# Designing a nanobody against thiol peroxidase

The target was thiol peroxidase from the Terrabacteria group.

Target sequence: MSERTVAFRDTQLRVLGDALQPGDKAPEVELATGFLTKSKLLADTAGKIRLVSVVPSIDTSVCDAQTRRMNQEAANLGERVVVVTVSVDLPMAQKRWCGAAGVEHVLMLSDYLNLDFGKAYGTAVPDLGAEQRSIFVIDADDVIRYVEYVPGIGQHPNYDAALAAVRALL

Starting nanobody, numbered sequentially along the chain: QVQLQESGGGLVQPGGSLRLSCAASGSIGSDVVMGWYRQAPGKQREPVAISITEDETEYAEPVKGRFTISRDNAQNKVYLQMNSLKPEDTAVYYCWLIFVNRRGHSWGQGTQVTVSS

Modelled complex:
């Protein structure tokens, strides 16, 4: 089994789990929408194309820019697409950030407690207690159609490639 | 870095009461969220009560009206007053703390609460 890593500053950090590929069946996970509430990633978005934006922490500059970009794009992608942001931030922190930033068009899901998304989607970075920056496009049949694991924590994803994959499904 | 130590668990009859206490060691300041989780045998750990500030609290639906969380920031302690206990409350109760800036969280070792007739 190959060891997966992500660059952080001058080091390479271990990323747990197997990398997913286009054509894989997307794993179902439950993620927090509030302290006491949860949502199923696939069942609660059934019939939609899911653009899943994974950020290490919502309150850093690159994570902020990624989420704002996805929020802007969500407004233009139409009702067949749901845009989801996943991070390990507390649901309350995600809610406060969204309010302060005026972000209203993305579904914020928290992986804070058990890293269930991180384990299933191969994004968990235990040395940071966070997710590797990544993007997944999951079609209405729960099949992964696009995936990017960003090789450095501070790097931006390829937004244009991800959006092209979404539009190809419309 | 922050160590959490629970106390106050034990065996109690249905309808009884217990008070859990958790002491945090180290320098934590006031910018922390503290709370209690529990884990019954064979189940996932679930939230019970959370203290966002000394005045702002949230409770899981099964414990509303029966449990009260409180905290003493000066002593770095959080408490869970558990009244009208039911057999369904039997679990290991974990103290939990996370810094508001999300730079880490800590779990206690857990304290067993057993509600048995």
């Amino acid at each position: 089994m190959s060891e997966r890593t992500v660059a952080f500053r001058d080091t390479q950090l271990r990323v747990l789990g197997d990398a997913l590929q286009p054509g894989d069946k997307a794993p179902e996970v439950e993620l927090a929408t509030g302290f006491l509430t949860k949502s199923k990633l696939l069942a609660d978005t059934a019939g939609k194309i899911r653009l899943v934006s994974v950020v290490p922490s919502i309150d850093t500059s690159v994570c902020d820019a990624q989420t704002r970009r996805m929020n802007q794009e969500a407004a233009n992608l139409g009702e067949r697409v749901v845009v989801v942001t996943v991070s390990v931030d507390l649901p309350m922190a995600q809610k406060r950030w969204c309010g302060a930033a005026g972000v209203e068009h993305v579904l914020m899901l928290s992986d804070y407690l058990n890293l269930d998304f991180g384990k299933a989607y191969g994004t968990a970075v235990p040395d940071l207690g966070a997710e590797q920056r990544s993007i997944f496009v999951i079609d209405a049949d729960d099949v992964i159609r696009y995936v990017e694991y960003v090789p450095g924590i501070g790097q931006h994803p390829n937004y244009d490639a991800a959006l092209a994959a979404v539009r190809a499904l419309l | 870095q922050v160590q959490l130590q629970e106390s106050g668990g034990g065996l109690v009859q249905p309808g009884g009461s217990l008070r859990l206490s958790c002491a945090a060691s180290g320098s934590i300041g006031s910018d922390v969220v503290m709370g209690w989780y529990r884990q019954a045998p064979g189940k996932q750990r679930e939230p019970v009560a959370i203290s966002i500030t000394e005045d702002e609290t949230e409770y899981a639906e099964p414990v509303k009206g029966r449990f009260t969380i409180s905290r003493d920031n000066a002593q770095n302690k959080v408490y869970l007053q558990m009244n009208s206990l039911k057999p369904e409350d039997t679990a290991v109760y974990y103290c939990w703390l996370i810094f508001v800036n999300r730079r880490g969280h800590s779990w206690g070792q857990g304290t067993q609460v057993t509600v048995s007739s």

All structures and binding changes here were computed predictions, not lab measurements.

## The CDR loops around target Phe35, Leu90 and Met92

Trial 1 combined V33M and N101R. Binder Val33 grazed target Met92, while binder Asn101 had no consistent partner. Predicted affinity decreased, so the starting design remained the parent sequence. The variant could not be placed reliably on the target, leaving no contacts to explain the result.

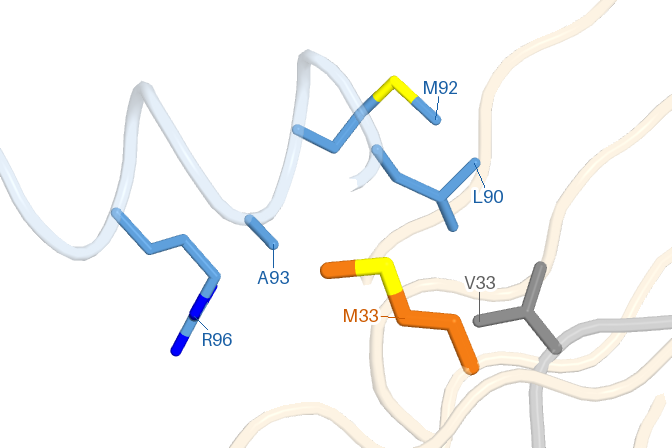
V33M beside target Leu90, Met92, Ala93 and Arg96, with the old side chain gray, the new one orange and the target's residues blue. Throughout, dashed lines are the polar contacts of just the one model drawn; the text follows the consensus of the predictions, so the two can differ.

Trial 2 made E58W and R102Y. Binder Glu58 brushed target Phe35, and binder Arg102 lay against target Val88 and hydrogen-bonded to its backbone. The pair was predicted to weaken binding and was dropped. No dependable binding geometry emerged, and neither substitution could be blamed separately.

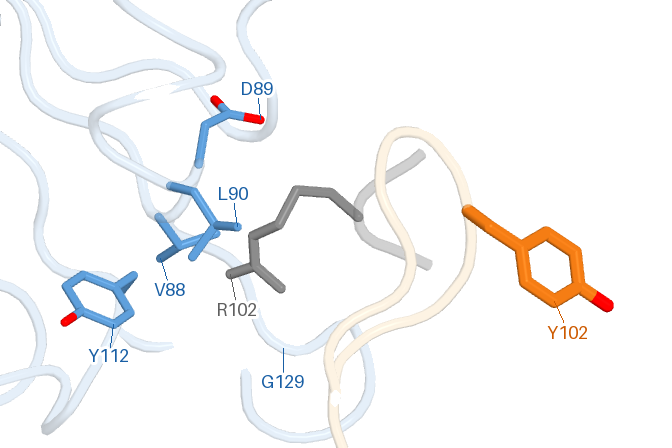
R102Y, laid onto the earlier design's pose, near target Val88, Asp89, Leu90 and Tyr112.

Trial 3 tested I98T in CDR3, where binder Ile98 rested on target Leu90. The modelled interface improved, and the substitution was kept. Thr98 still met that leucine, although binder Arg102 lost its hydrogen bond to target Val88. A smaller side chain probably fitted more comfortably here.

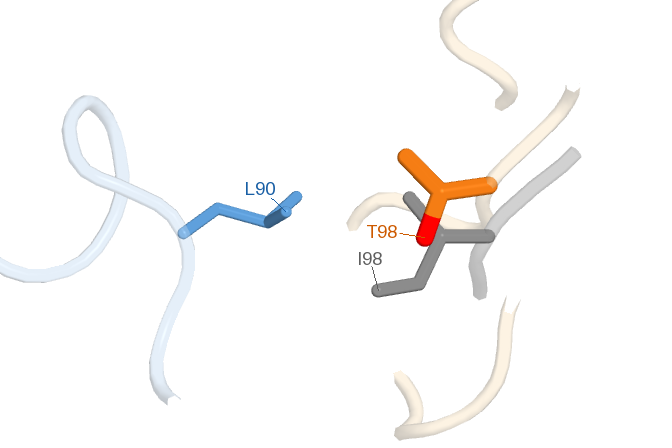
I98T next to target Leu90.

Trial 4 introduced I52G in CDR2. In the parent sequence, binder Ile52 now leaned on target Phe35. Predicted affinity decreased sharply, so isoleucine stayed. The variant had no trustworthy pose, but glycine plausibly removed useful hydrophobic surface and loosened the loop.

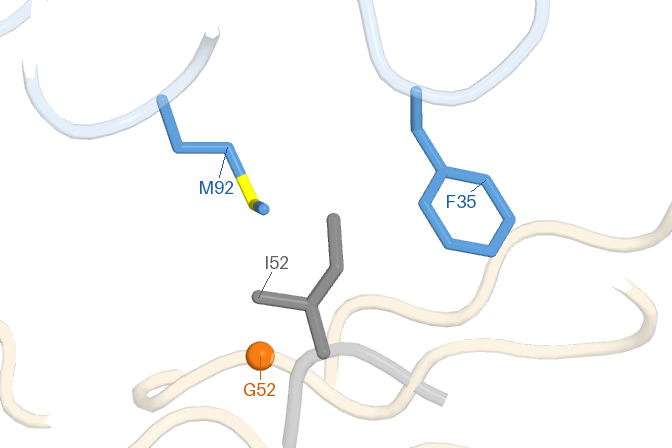
I52G with target Phe35 and Met92.

Trial 5 paired T98A with F99P. Binder Thr98 sat against target Leu90, which binder Phe99 only just reached. Together they were expected to enhance affinity, and both were carried forward. Ala98 and Pro99 touched the target only lightly. Elsewhere, binder Val33 settled onto target Met92 and the backbone of binder Val100 hydrogen-bonded to target Arg96, while binder Trp96 left target Tyr112. Less bulk, a stiffer backbone or both may have seated CDR3 better.

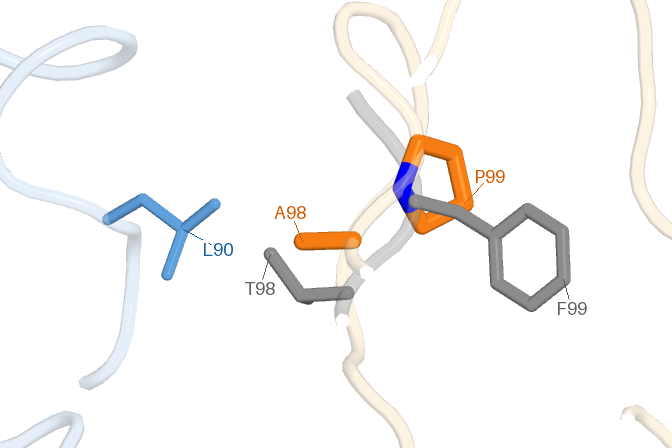
T98A and F99P beside target Leu90.

Trial 6 made I50V and H105Q. Binder Ile50 contacted target Phe35, and binder His105 hydrogen-bonded to the backbone of target Tyr112. Predicted affinity was essentially unchanged, and the parent sequence stood. Val50 reached target Phe35 and Leu36, whereas Gln105 merely skimmed target Leu90 and Tyr112. The substitutions may each have been neutral, or may have cancelled out.

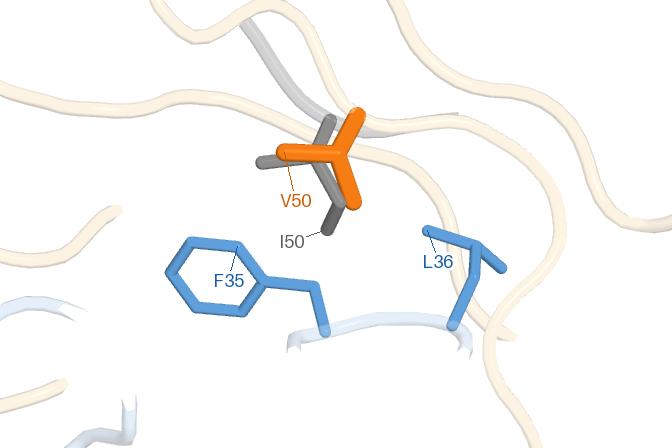
I50V near target Phe35 and Leu36.

Trial 7 tested A98F, at the binder alanine that grazed target Leu90. The modelled interface deteriorated badly, and alanine was retained. Phe98 pressed against the leucine and some contacts formed elsewhere, but binder Val33 lost target Phe35 and Met92, and binder Glu58 lost target Leu36. The ring probably propped neighbouring parts of the interface apart: closer contact at one position can cost the overall fit.

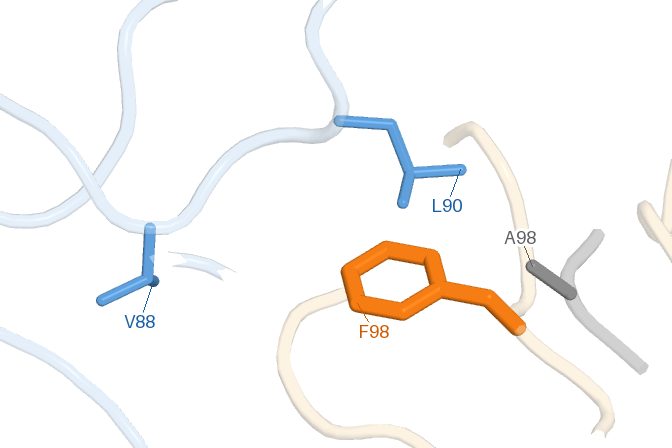
A98F with target Val88 and Leu90.

Trial 8 combined V33I with H105Q. Binder Val33 touched target Phe35 and Met92, and binder His105 bonded to the backbone of target Tyr112. The modelled interface held about level, so neither was adopted. Both new residues reproduced the old contacts, consistent with the flat result, although binder Ile52 also picked up target Met92.

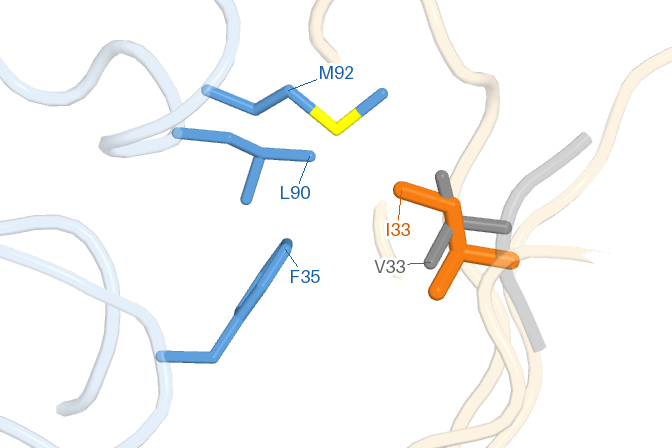
V33I among target Phe35, Leu90 and Met92.

## The hydrophobic centre and target Asp89

Trial 9 brought I50V together with W96V. Binder Ile50 and Trp96 both lay against target Phe35, and the tryptophan also covered target Leu90. Predicted affinity increased, and both valines entered the parent sequence. The nanobody shifted, with Val50 still on target Phe35 and Val96 on target Leu90. Binder Tyr37 gained packing against target Phe35 and Tyr112, and binder Asp31 formed a salt bridge with target Arg96, at the cost of some packing elsewhere. Removing the bulky indole may have allowed this, since I50V had brought no gain in trial 6, but W96V was not tested alone.

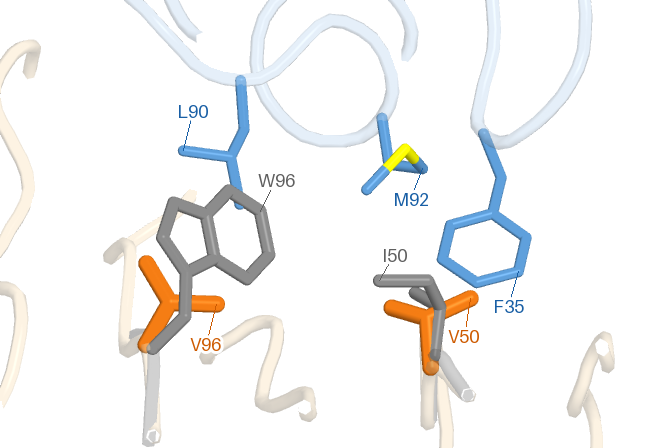
W96V and I50V near target Phe35, Leu90 and Met92, with the old binder laid onto the new pose.

Trial 10 made G104S, where the backbone of binder Gly104 hydrogen-bonded to target Asp89. This was predicted to weaken binding greatly and was discarded. Ser104 found no stable partner and the pose moved, separating binder Asp31, Glu58 and Val96 from target Arg96, Phe35 and Leu90, respectively. Glycine can adopt backbone angles that strain other residues, and the loop probably relied on that freedom.

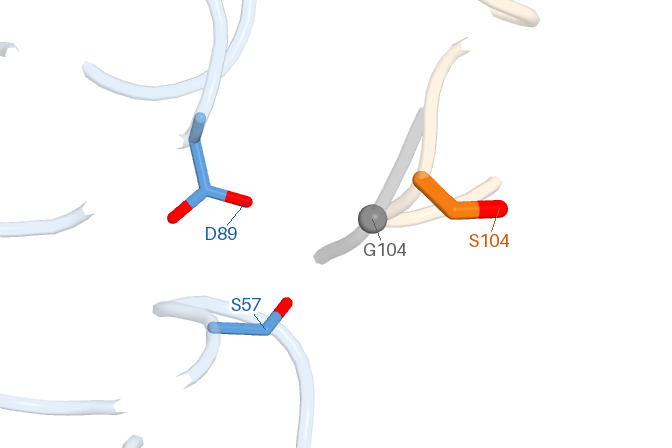
G104S beside target Ser57 and Asp89.

Trial 11 tested V33I alone, with binder Val33 now resting only on target Met92. The modelled interface improved, and isoleucine was kept. Ile33 spanned target Leu90, Met92 and Ala93, although the salt bridge from binder Asp31 disappeared. The shift in trial 9 may have offered a hydrophobic space for the extra methyl group that was unavailable in trial 8, though that earlier variant also carried H105Q.

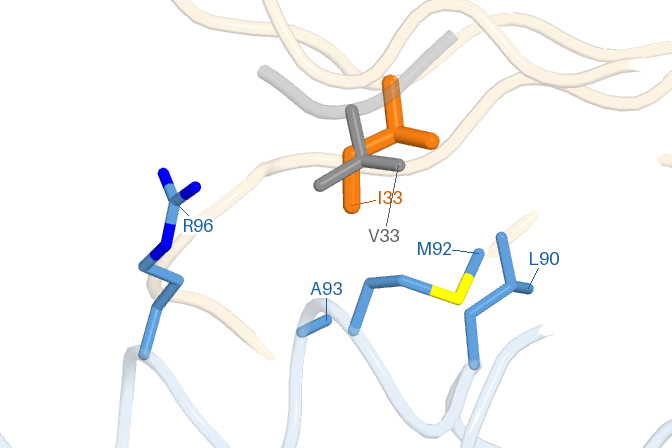
V33I with target Leu90, Met92, Ala93 and Arg96.

## The rim of the interface and the base of CDR3

Trial 12 introduced E58I and Y59F. Binder Glu58 lay along target Phe35, while binder Tyr59 brushed target Phe35 and Leu36. The pair was expected to reduce affinity and was left behind. Ile58 contacted both of those target residues, and Phe59 remained marginal. These contacts did not explain the decline.

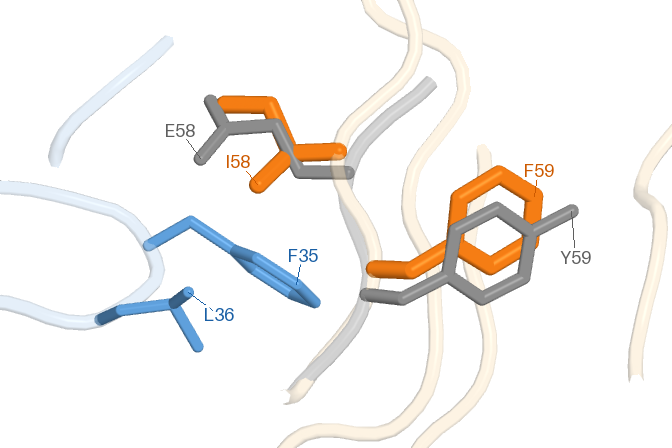
E58I and Y59F next to target Phe35 and Leu36.

Trial 13 paired V32D with H105Q. Binder Val32 had no regular contact, while binder His105 now touched target Val88 and Leu90 and hydrogen-bonded to the Val88 backbone. The combination was predicted to strengthen binding and became the parent sequence. Gln105 preserved the hydrogen bond and the leucine contact. Asp32 scarcely reached target Arg96, yet that arginine gained hydrogen bonds to the backbones of binder Asp31 and Pro99, plus packing from binder Ile33. Added negative charge may have helped position it. H105Q had appeared only in neutral pairs before, which pointed toward V32D without isolating it.

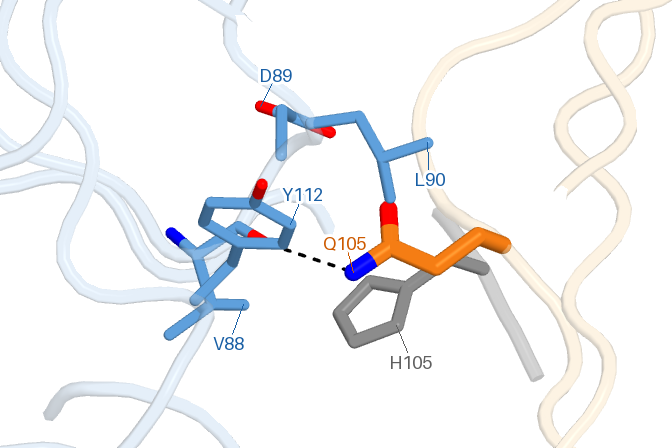
H105Q among target Val88, Asp89, Leu90 and Tyr112.

Trial 14 made E58Y and A98V. Binder Glu58 contacted target Phe35, and binder Ala98 lightly touched target Leu90 and Arg96. Predicted affinity decreased, and neither was kept. Tyr58 stayed on the phenylalanine and Val98 met the leucine, but binder Tyr37 came off target Phe35. Target Asp89 also lost its salt bridge to binder Arg103 and its hydrogen bond to binder Gly104. Crowding at position 98 would fit the earlier trend, though the tyrosine could have contributed.

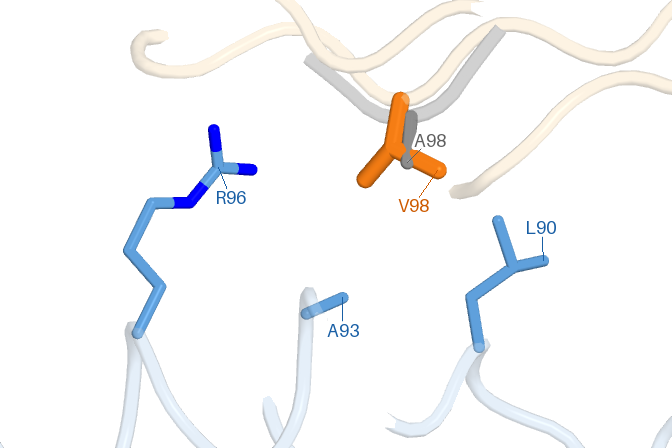
A98V near target Leu90, Ala93 and Arg96.

Trial 15 tested V96A, where binder Val96 sat on target Leu90. Expected affinity hardly moved, so valine stayed. Ala96 still reached the leucine, and binder Pro47 gained target Leu113. Both bonds to target Asp89 were lost again, suggesting that their loss alone had not caused the previous decline.

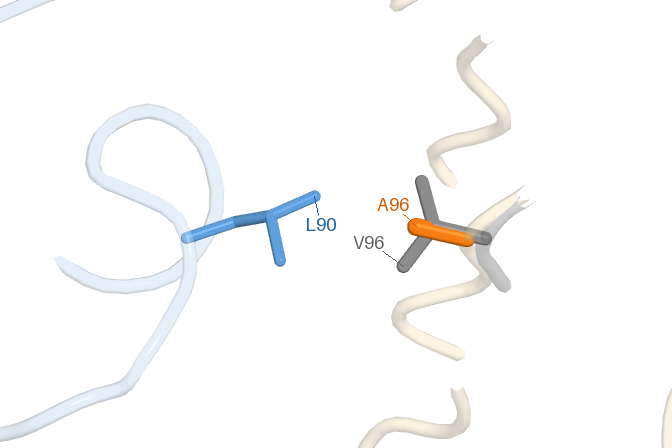
V96A beside target Leu90.

Trial 16 combined A98V and P99Y. Binder Ala98 grazed target Leu90 and Arg96, and the backbone of binder Pro99 hydrogen-bonded to that arginine. The modelled interface deteriorated severely, and the pair was rejected. Val98 contacted the leucine, Tyr99 made no lasting contact, and the bonds to target Asp89 were lost. Extra bulk and the loss of proline's rigidity may have reshaped CDR3, but their shares could not be separated.

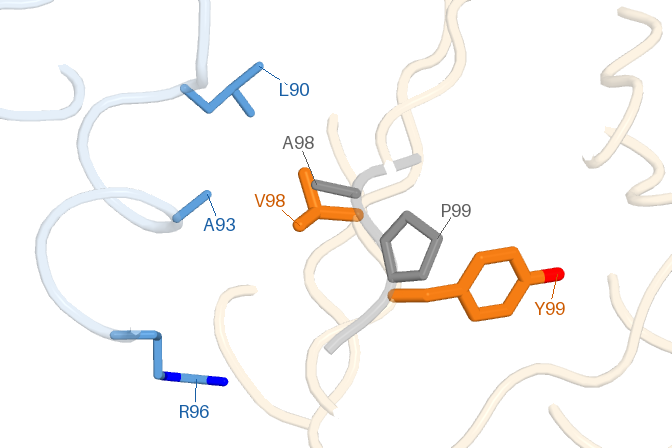
A98V and P99Y with target Leu90, Ala93 and Arg96.

Trial 17 reversed a charge with E58K, where binder Glu58 lay against target Phe35. Predicted binding stayed about the same, and the parent sequence was retained. Lys58 kept that contact, suggesting that the side chain's aliphatic stem mattered more than the sign of its charge. The bonds to target Asp89 again vanished without evident cost.

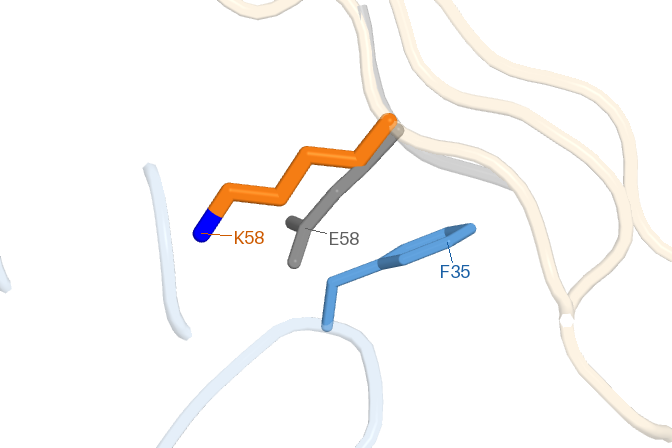
E58K next to target Phe35.

## The whole interface

The best design came from trial 13 and carried V32D, V33I, I50V, W96V, I98A, F99P and H105Q. Its interface was confidently modelled, and its predicted affinity was far above that of the start.

Final sequence: QVQLQESGGGLVQPGGSLRLSCAASGSIGSDDIMGWYRQAPGKQREPVAVSITEDETEYAEPVKGRFTISRDNAQNKVYLQMNSLKPEDTAVYYCVLAPVNRRGQSWGQGTQVTVSS

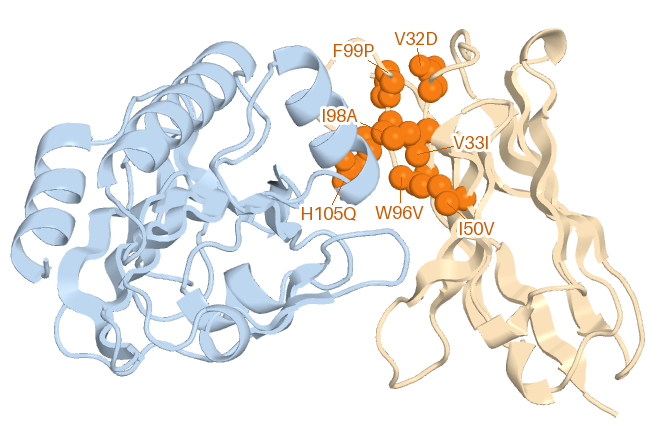
The final complex, with the target pale blue, the binder pale orange and the side chains that differ from the start as orange spheres.

The predictions favored moderately sized aliphatic side chains over the target's hydrophobic patch of Phe35, Leu90 and Met92: isoleucine at binder positions 33 and 52, valine at 50, and valine or alanine at 96. Framework Tyr37, Pro47 and Trp107 extended that surface toward target Leu36, Tyr112 and Leu113.

Around the patch, the favored polar contacts largely involved backbone atoms. Binder Asp31 and Pro99 held target Arg96 this way, with binder Asp32 nearby, and binder Gln105 bonded to the backbone of target Val88. The bonds from binder Arg103 and Gly104 to target Asp89 appeared dispensable, although the glycine itself did not.

For CDR3, the predictions favored a very small residue at 98, proline at 99 and glycine at 104. They argued against adding bulk at binder position 98 or stripping away the side chain at 52. Aromatic or branched hydrophobic residues at binder position 58 also looked best avoided, though they were only tested in pairs.